# Reshaping a nanobody against 5-hydroxyisourate hydrolase

The target was 5-hydroxyisourate hydrolase from Actinomycetes, an enzyme of uric acid breakdown. The site comprised strands bearing His7, Leu9, Arg42, His90 and Leu94, together with loop residues such as Ala11, Phe98 and Tyr103. All structures and binding effects here were computed, and only experiments could confirm them.

Target sequence: MPHLTTHVLDAGSGRPAAGVGVTLRTAAGEVLATGETDADGRTGLGPDVLPRGDLELRFDTGAYHRASGTPTFHPYVVVAFSVTGTGHLHVPLLLSPFAYSTYRGS

Starting nanobody: QVKLEESGGGSVQTGGSLRLTCAASGRTDSILFMGWFRQAPGKEREFVSGIIVSNGATGYADSVKGRFTISRDNAKNTVDLQMNSLKPEDTAIYYCAAVVLFREGGEPELKMYWGQGTQVTVSS

The predicted pose of the binder on its target:
């Protein structure tokens, strides 16, 4: 099982957000992994053990919305989170036409 | 499970008003989003308006801004759509939707639930 997982749901379409590009980076900008959400809006990425410190998960939601012809205010979404241990992390994203939401999933 | 039940649809003339209500029941304590979508004959379902439960933020499709108002009653888990200055183009089946976070059975999951829909008809 990948150490970091995400799930993206698009409330604007009422469906999982498939094909969203996702990039995991350190706060300093080092790319640790990339991925793309599957048909269920899910992907897992990253090394077996994440480095401690602050990481960023970037969702290429602008490209996703452009592919579907949907106007968007947010060109992409970045969720920052702190890694303090070695346990599994789930970083979900709820998209809507006017907002996005995230919460600790683990 | 979450169930959504719409009410308040009907027929009105151009310029009229209607108020739709969606009542959520079941496991409602983990609802993150409630909103309204509509589907006109021969068209795809489209977003109309929504509200983020945690902070009350609202949004509207451009075609309804200034005419429709969404509001939520936290105590009753209902969401209302006040529709003013209705146009024939607003004729559609209106669906309530909710996004729910389930925390059972492993990783938490986001699921979207739909009501059965209520017809709104606006005559010229």
């Amino acid at each position: 099982m990948p150490h970091l997982t995400t799930h993206v749901l698009d409330a604007g379409s009422g469906r999982p957000a498939a094909g969203v590009g996702v990039t995991l980076r350190t706060a300093a900008g080092e790319v640790l992994a990339t991925g793309e959400t599957d048909a269920d809006g899910r992907t897992g990425l990253g090394p077996d053990v994440l480095p401690r410190g602050d990481l960023e998960l970037r969702f290429d939601t602008g490209a996703y919305h452009r592919a579907s012809g949907t106007p968007t205010f947010h060109p992409y979404v970045v969720v920052a989170f702190s890694v303090t241990g070695t346990g599994h992390l789930h970083v979900p994203l709820l998209l809507s036409p006017f907002a996005y939401s995230t919460y600790r999933g683990s | 499970q979450v169930k959504l039940e719409e009410s308040g649809g009907g027929s009105v003339q151009t310029g009229g008003s209607l108020r739709l209500t969606c009542a959520a029941s079941g496991r409602t304590d983990s609802i993150l989003f409630m909103g309204w979508f509509r589907q006109a004959p021969g068209k795809e379902r489209e977003f109309v308006s929504g509200i983020i439960v945690s902070n009350g933020a609202t949004g509207y499709a451009d075609s309804v801004k200034g005419r429709f108002t969404i509001s939520r009653d936290n105590a009753k888990n209902t969401v209302d759509l006040q529709m003013n200055s209705l146009k024939p183009e607003d004729t559609a089946i209106y669906y309530c939707a909710a996004v729910v976070l389930f925390r059972e059975g492993g990783e938490p999951e986001l699921k979207m639930y739909w009501g059965q829909g209520t017809q709104v008809t606006v005559s010229s």

Numbering runs sequentially along each chain, without an antibody scheme. Each design was compared with its parent, the best sequence up to that point.

## Design 1: proline 108 to lysine

The predicted effect on affinity of proline 108 to lysine, in CDR3, was beneficial. Proline had rested against the target's Gly105, whereas lysine also touched Tyr103 and made backbone hydrogen bonds with both. Proline lacks a backbone NH, so freeing the main chain may have mattered more than adding charge. The binder's Glu109 also gained hydrogen bonds to the target's His7 and His90. Lys108 was kept.

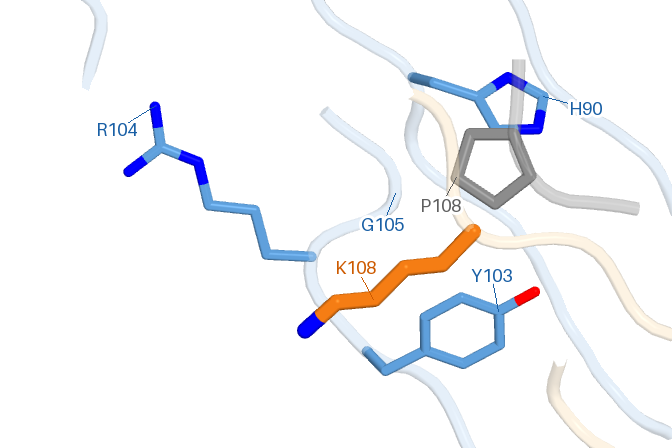
Proline 108 to lysine near His90, Tyr103 and Gly105, with the old side chain gray, the new one orange and target residues blue. Dashes in these pictures mark polar contacts in a single prediction; a bond that most other predictions lack is treated as absent in the text.

## Design 2: phenylalanine 33 to asparagine

Phenylalanine 33 to asparagine, in CDR1, yielded a binder predicted to grip less firmly than the parent. The ring had lain against the target's Ala11 and Phe98, a nonpolar patch that a small amide would probably cover poorly. The new complex could not be modelled reliably, and Phe33 stayed.

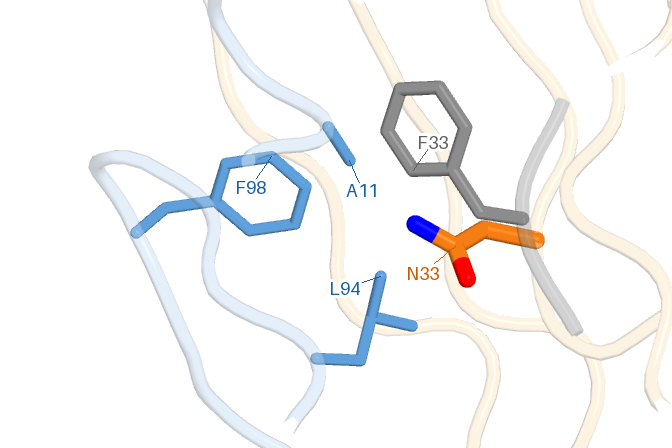
Phenylalanine 33 to asparagine beside the target's Ala11, Leu94 and Phe98.

## Design 3: glycine 50 to isoleucine

Predicted affinity after glycine 50 to isoleucine, in CDR2, was sharply reduced. Glycine had only grazed the target's Phe98. No dependable binding arrangement emerged with isoleucine, so crowding was only a possible explanation. The substitution was dropped.

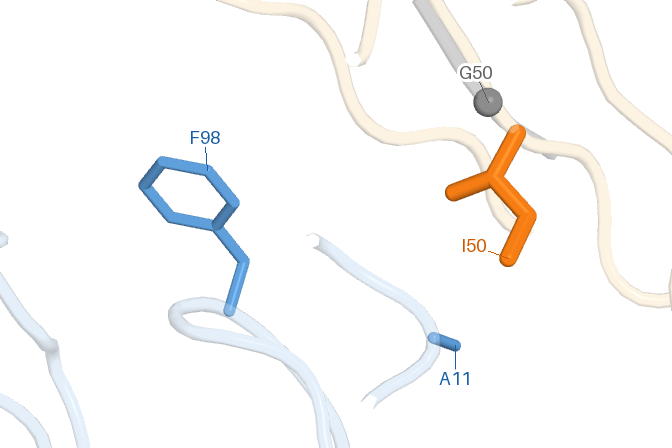
Glycine 50 to isoleucine near the target's Ala11 and Phe98.

## Design 4: glutamate 109 to aspartate

Once glutamate 109 was changed to aspartate in CDR3, the modelled interaction was strengthened. The shorter acid kept the salt bridge to the target's Arg42 and the hydrogen bonds to His7 and His90, while settling against His7. The binder's Leu110 reached the target's Pro92, although Lys108 lost its backbone bond to Tyr103 in this model. The shorter reach plausibly let the loop sit closer. Asp109 was carried forward.

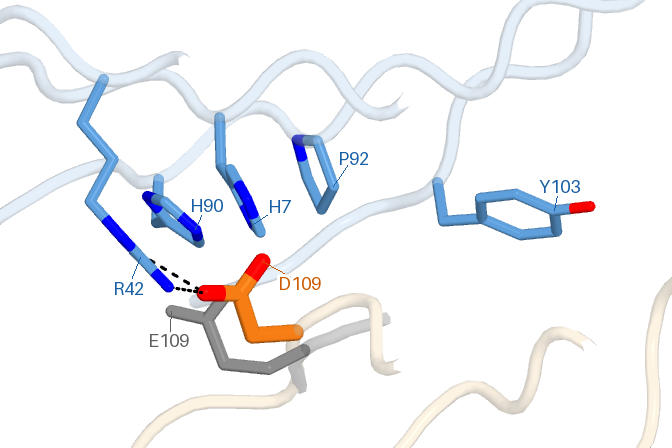
Glutamate 109 to aspartate among the target's His7, Arg42 and His90.

## Design 5: isoleucine 52 to tyrosine

The computed effect of isoleucine 52 to tyrosine, in CDR2, was favorable for affinity. Isoleucine had touched the target's Phe98 and Ala99. Tyrosine retained these, extended to Leu94, and hydrogen-bonded to Ser96 and the Ala99 backbone. The broader side chain seemed to fill this surface better, and it was kept.

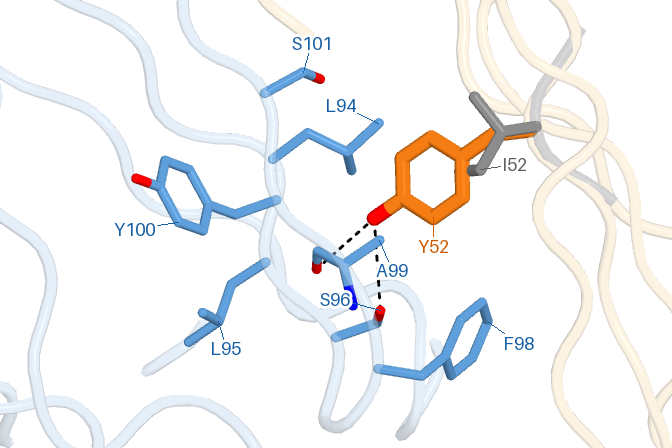
Isoleucine 52 to tyrosine with the target's Leu94, Ser96, Phe98 and Ala99.

## Design 6: leucine 101 to proline

Leucine 101 to proline, in CDR3, gave a binder expected to hold the target more firmly. Both residues leaned on the target's Tyr103, so the local contact did not explain the gain. Elsewhere the binder's Phe33 reached Leu94 and its Tyr52 engaged Ser96 more fully, while Phe47 and Trp114 of the framework lost contacts. A smaller residue may have let the binder reseat. Pro101 joined the parent.

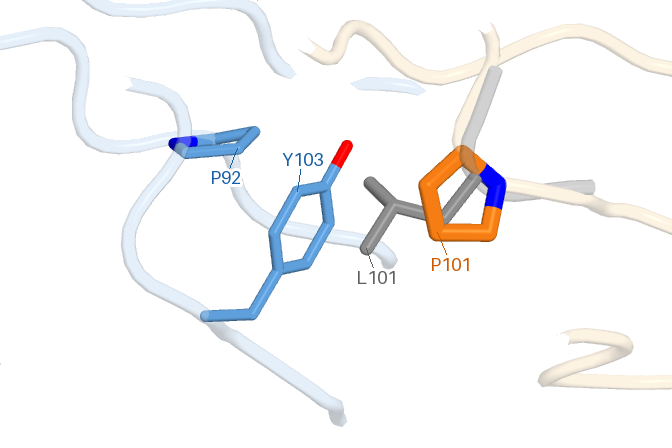
Leucine 101 to proline near the target's Pro92 and Tyr103.

## Design 7: methionine 34 to tyrosine and lysine 108 to proline

Computed affinity after methionine 34 to tyrosine, in CDR1, together with lysine 108 to proline was greatly reduced. Met34 had made no lasting target contact, while this parent's Lys108 made backbone bonds to the target's Tyr103 and Gly105. Proline could have disrupted that pairing and tyrosine could have strained the nanobody's core, but the structure was too uncertain to tell. Neither was kept.

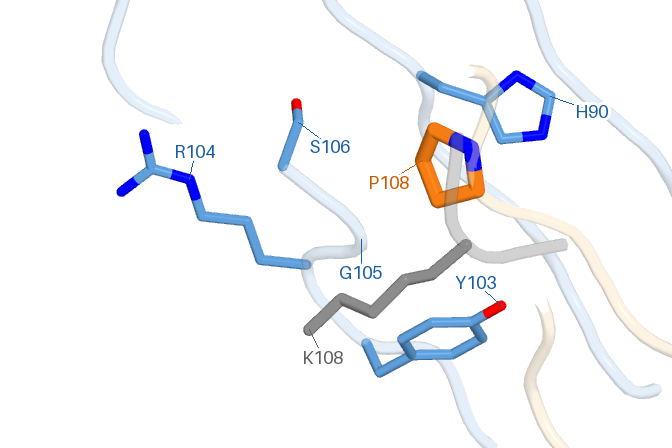
Lysine 108 to proline near the target's Tyr103, Arg104 and Gly105.

## Design 8: glycine 50 to serine

With glycine 50 changed to serine, the predicted interaction was severely undermined. Serine found no steady partner, and the binder's Tyr52 lost contact with the target's Phe98. Since even a small side chain was costly, the position apparently needed glycine's lack of bulk or its backbone freedom. Gly50 remained.

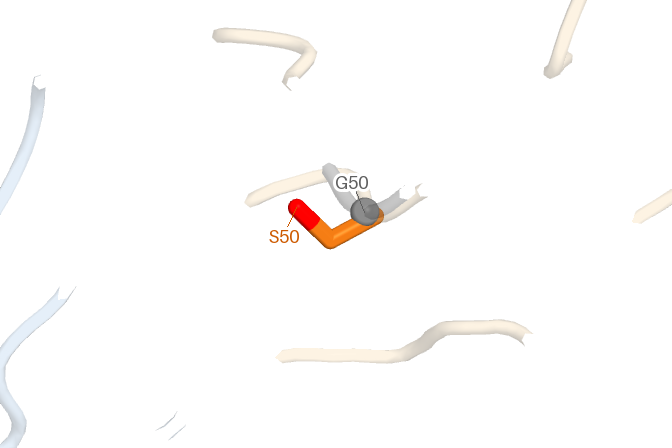
Glycine 50 to serine, with no target residue close enough to be drawn.

## Design 9: alanine 57 to leucine

The expected effect on affinity of alanine 57 to leucine, in CDR2, was strongly detrimental. Alanine had just brushed the target's Phe98 and Ala99. Leucine pressed against Phe98, as the binder's Phe47 now did too, so the added contacts did not account for the decline. Ala57 was retained.

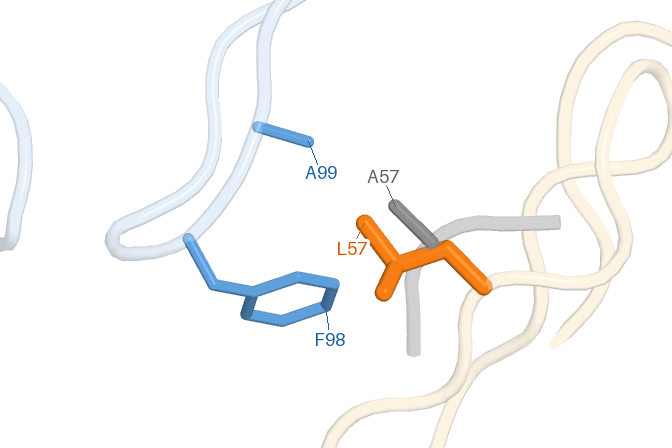
Alanine 57 to leucine beside the target's Phe98 and Ala99.

## Design 10: proline 101 to serine

Proline 101 to serine yielded a binder predicted to grip about as firmly as the parent. Serine stayed against the target's Tyr103 and added a hydrogen bond to it, but the binder's Leu110 lost its backbone bond there, and contacts with the target's Leu94 and Thr5 lapsed elsewhere. The tie suggested that compactness mattered more than proline's rigidity. The parent was unchanged.

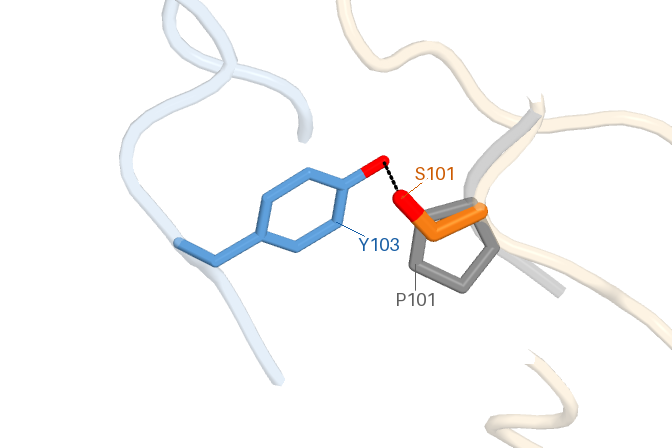
Proline 101 to serine next to the target's Tyr103.

## Design 11: alanine 57 to isoleucine

Modelled affinity after alanine 57 to isoleucine was much lower. Like leucine, isoleucine turned a glancing touch on the target's Phe98 into full contact, but here the binder's Tyr52 lost its bond to the Ser96 backbone. Both results suggested that bulk at 57 disturbed the fit of CDR2. Alanine stayed.

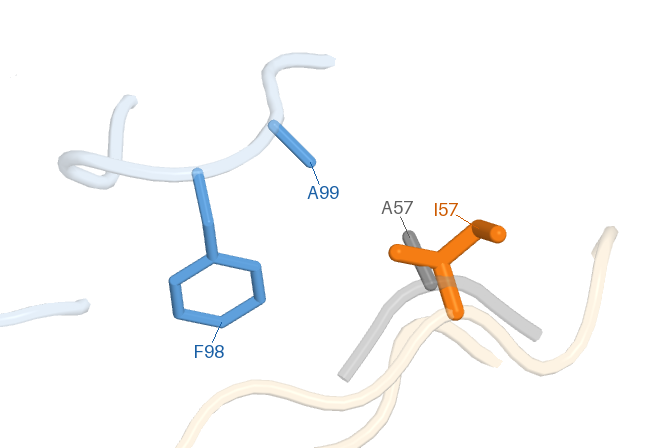
Alanine 57 to isoleucine beside the target's Phe98 and Ala99.

## Design 12: glutamate 107 to serine

After glutamate 107 was changed to serine in CDR3, the computed interaction was essentially preserved. Serine gave up hydrogen bonds to the target's Thr5 and His88 and touched only His90, while the binder's Asp109 gained a backbone bond to Tyr103. Glutamate's bonds therefore looked dispensable, perhaps because water could replace them. The substitution was not adopted.

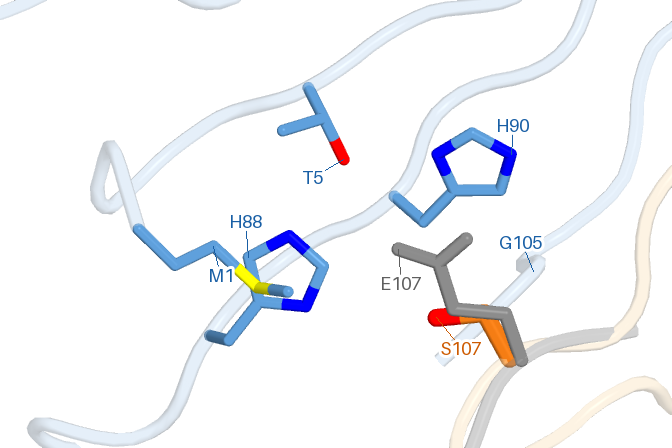
Glutamate 107 to serine near the target's Thr5, His88 and His90.

## Design 13: tyrosine 52 to phenylalanine and glutamate 107 to isoleucine

The predicted effect on affinity of tyrosine 52 to phenylalanine with glutamate 107 to isoleucine was beneficial. Phenylalanine lost tyrosine's hydrogen bonds but covered the same target residues: Leu94, Ser96 and Phe98 through Ser101. Isoleucine likewise shed hydrogen bonds and lay against the target's His90. The binder's Phe47 regained Phe98, while its Phe33 left Leu94. Burying fewer polar groups may have helped, though neither substitution could be credited alone. Both were carried forward.

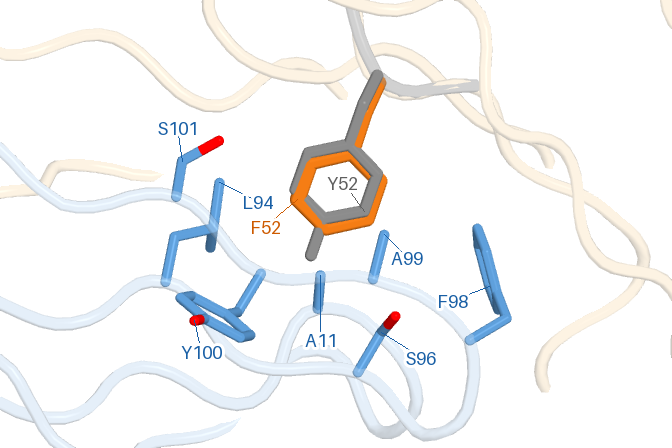
Tyrosine 52 to phenylalanine against the target's Leu94, Ser96 and Phe98 through Ser101.

## Design 14: serine 54 to leucine

Serine 54 to leucine, in CDR2, produced a binder expected to hold on about as firmly as the parent. Serine had skimmed the target's Ser101, and leucine made no persistent contact, suggesting a position outside the working interface. Ser54 stayed.

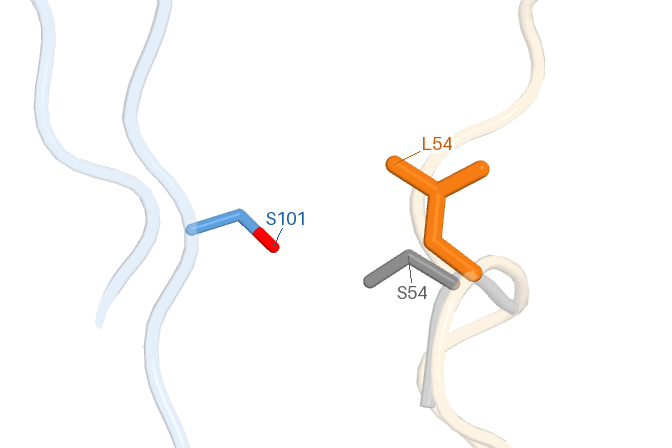
Serine 54 to leucine near the target's Ser101.

## Design 15: phenylalanine 52 to leucine

Predicted affinity after phenylalanine 52 to leucine fell steeply. Leucine lost the target's Leu94 and Ser96 and only grazed Phe98 through Ser101. With the earlier gain of tyrosine over isoleucine, this implied that the surface needed a broad, flat ring and that hydrophobicity alone was insufficient. Phe52 was retained.

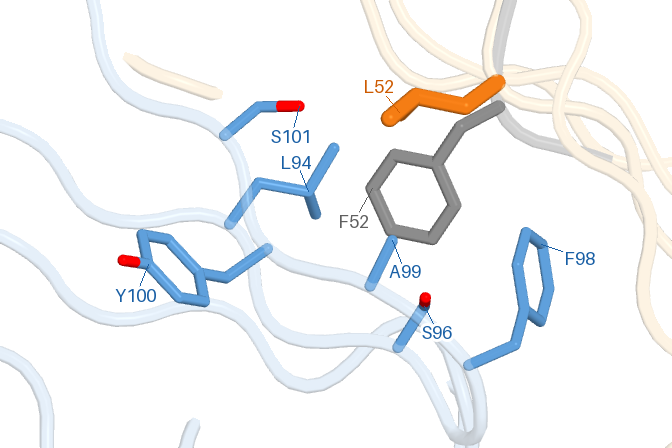
Phenylalanine 52 to leucine facing the target's Leu94, Ser96 and Phe98 through Ser101.

## Design 16: leucine 110 to proline

Once leucine 110 was changed to proline in CDR3, the modelled interaction remained about as strong. Leucine had contacted the target's Leu9, Pro92 through Leu94, and Tyr103, with a backbone bond to the last. Proline touched only His7 and Leu9, and the binder's Asp109 lost its bond to His7. These losses left the tie unexplained. Leu110 stayed.

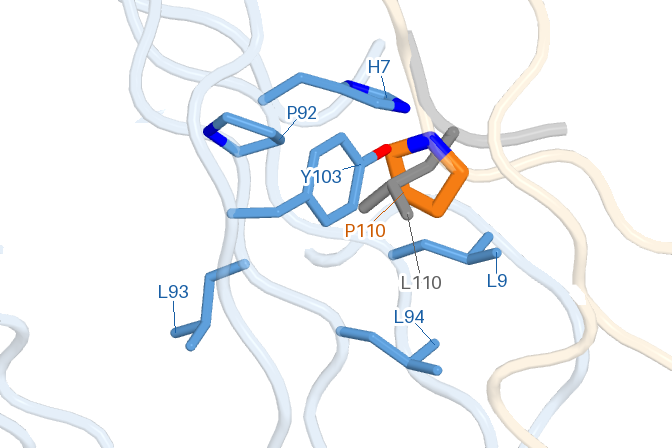
Leucine 110 to proline among the target's His7, Leu9, Pro92, Leu94 and Tyr103.

## Design 17: leucine 32 to methionine and glycine 50 to arginine

The computed effect on affinity of leucine 32 to methionine, in CDR1, with glycine 50 to arginine was highly detrimental. Methionine kept leucine's contacts with the target's Leu94 and Tyr103. Arginine hydrogen-bonded to Ser96, but the binder's Phe47 and Phe52 both lost Phe98, and its Phe37 lost Gly12. Earlier results at position 50 made arginine the likelier cause, although the pair was not separated. Both were discarded.

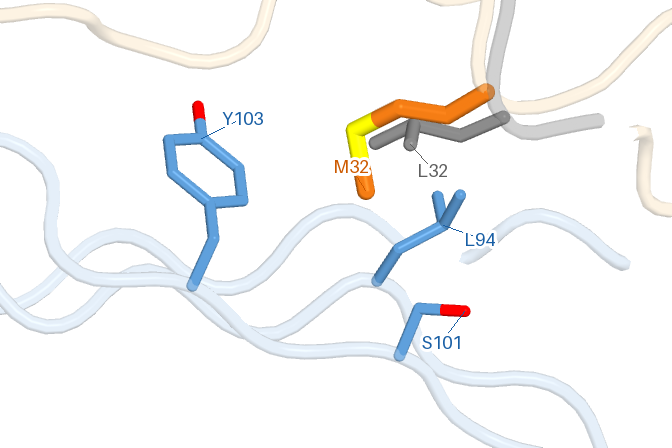
Leucine 32 to methionine near the target's Leu94, Ser101 and Tyr103.

## The resulting nanobody

Design 13 was the best overall, combining Phe52, Pro101, Ile107, Lys108 and Asp109. It was predicted to bind far better than the starting nanobody, with a confidently modelled interface.

Final sequence: QVKLEESGGGSVQTGGSLRLTCAASGRTDSILFMGWFRQAPGKEREFVSGIFVSNGATGYADSVKGRFTISRDNAKNTVDLQMNSLKPEDTAIYYCAAVVPFREGGIKDLKMYWGQGTQVTVSS

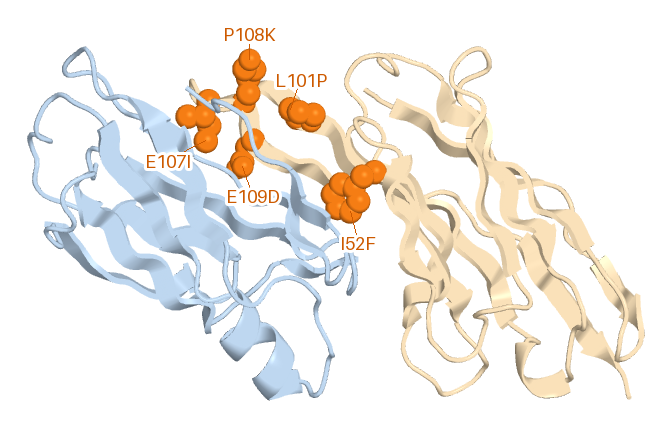
The final complex, with the target pale blue, the binder pale orange and side chains that differ from the start as orange spheres.

## What the target wanted from a binder

Around the target's Leu94 and Phe98, the predictions favored an aromatic ring at binder position 52, with phenylalanine retained at 33 nearby. In CDR3 they favored a short acid at 109 facing the target's His7, Arg42 and His90, a backbone at 108 free to pair with Tyr103 and Gly105, and a compact residue at 101. The binder's Leu32, Val99 and Leu110 covered the nonpolar surface spanning the target's Leu9, Leu94 and Tyr103, while framework Phe37 and Phe47 met the Gly12 loop. Binder positions 54, 107 and 110 tolerated the replacements tried.

The predictions argued against replacing the binder's Gly50, enlarging Ala57, or putting asparagine at 33, an aliphatic residue at 52 or proline at 108. Beside the target's Phe98, they favored keeping positions 50 and 57 small, even when a larger side chain offered a new contact.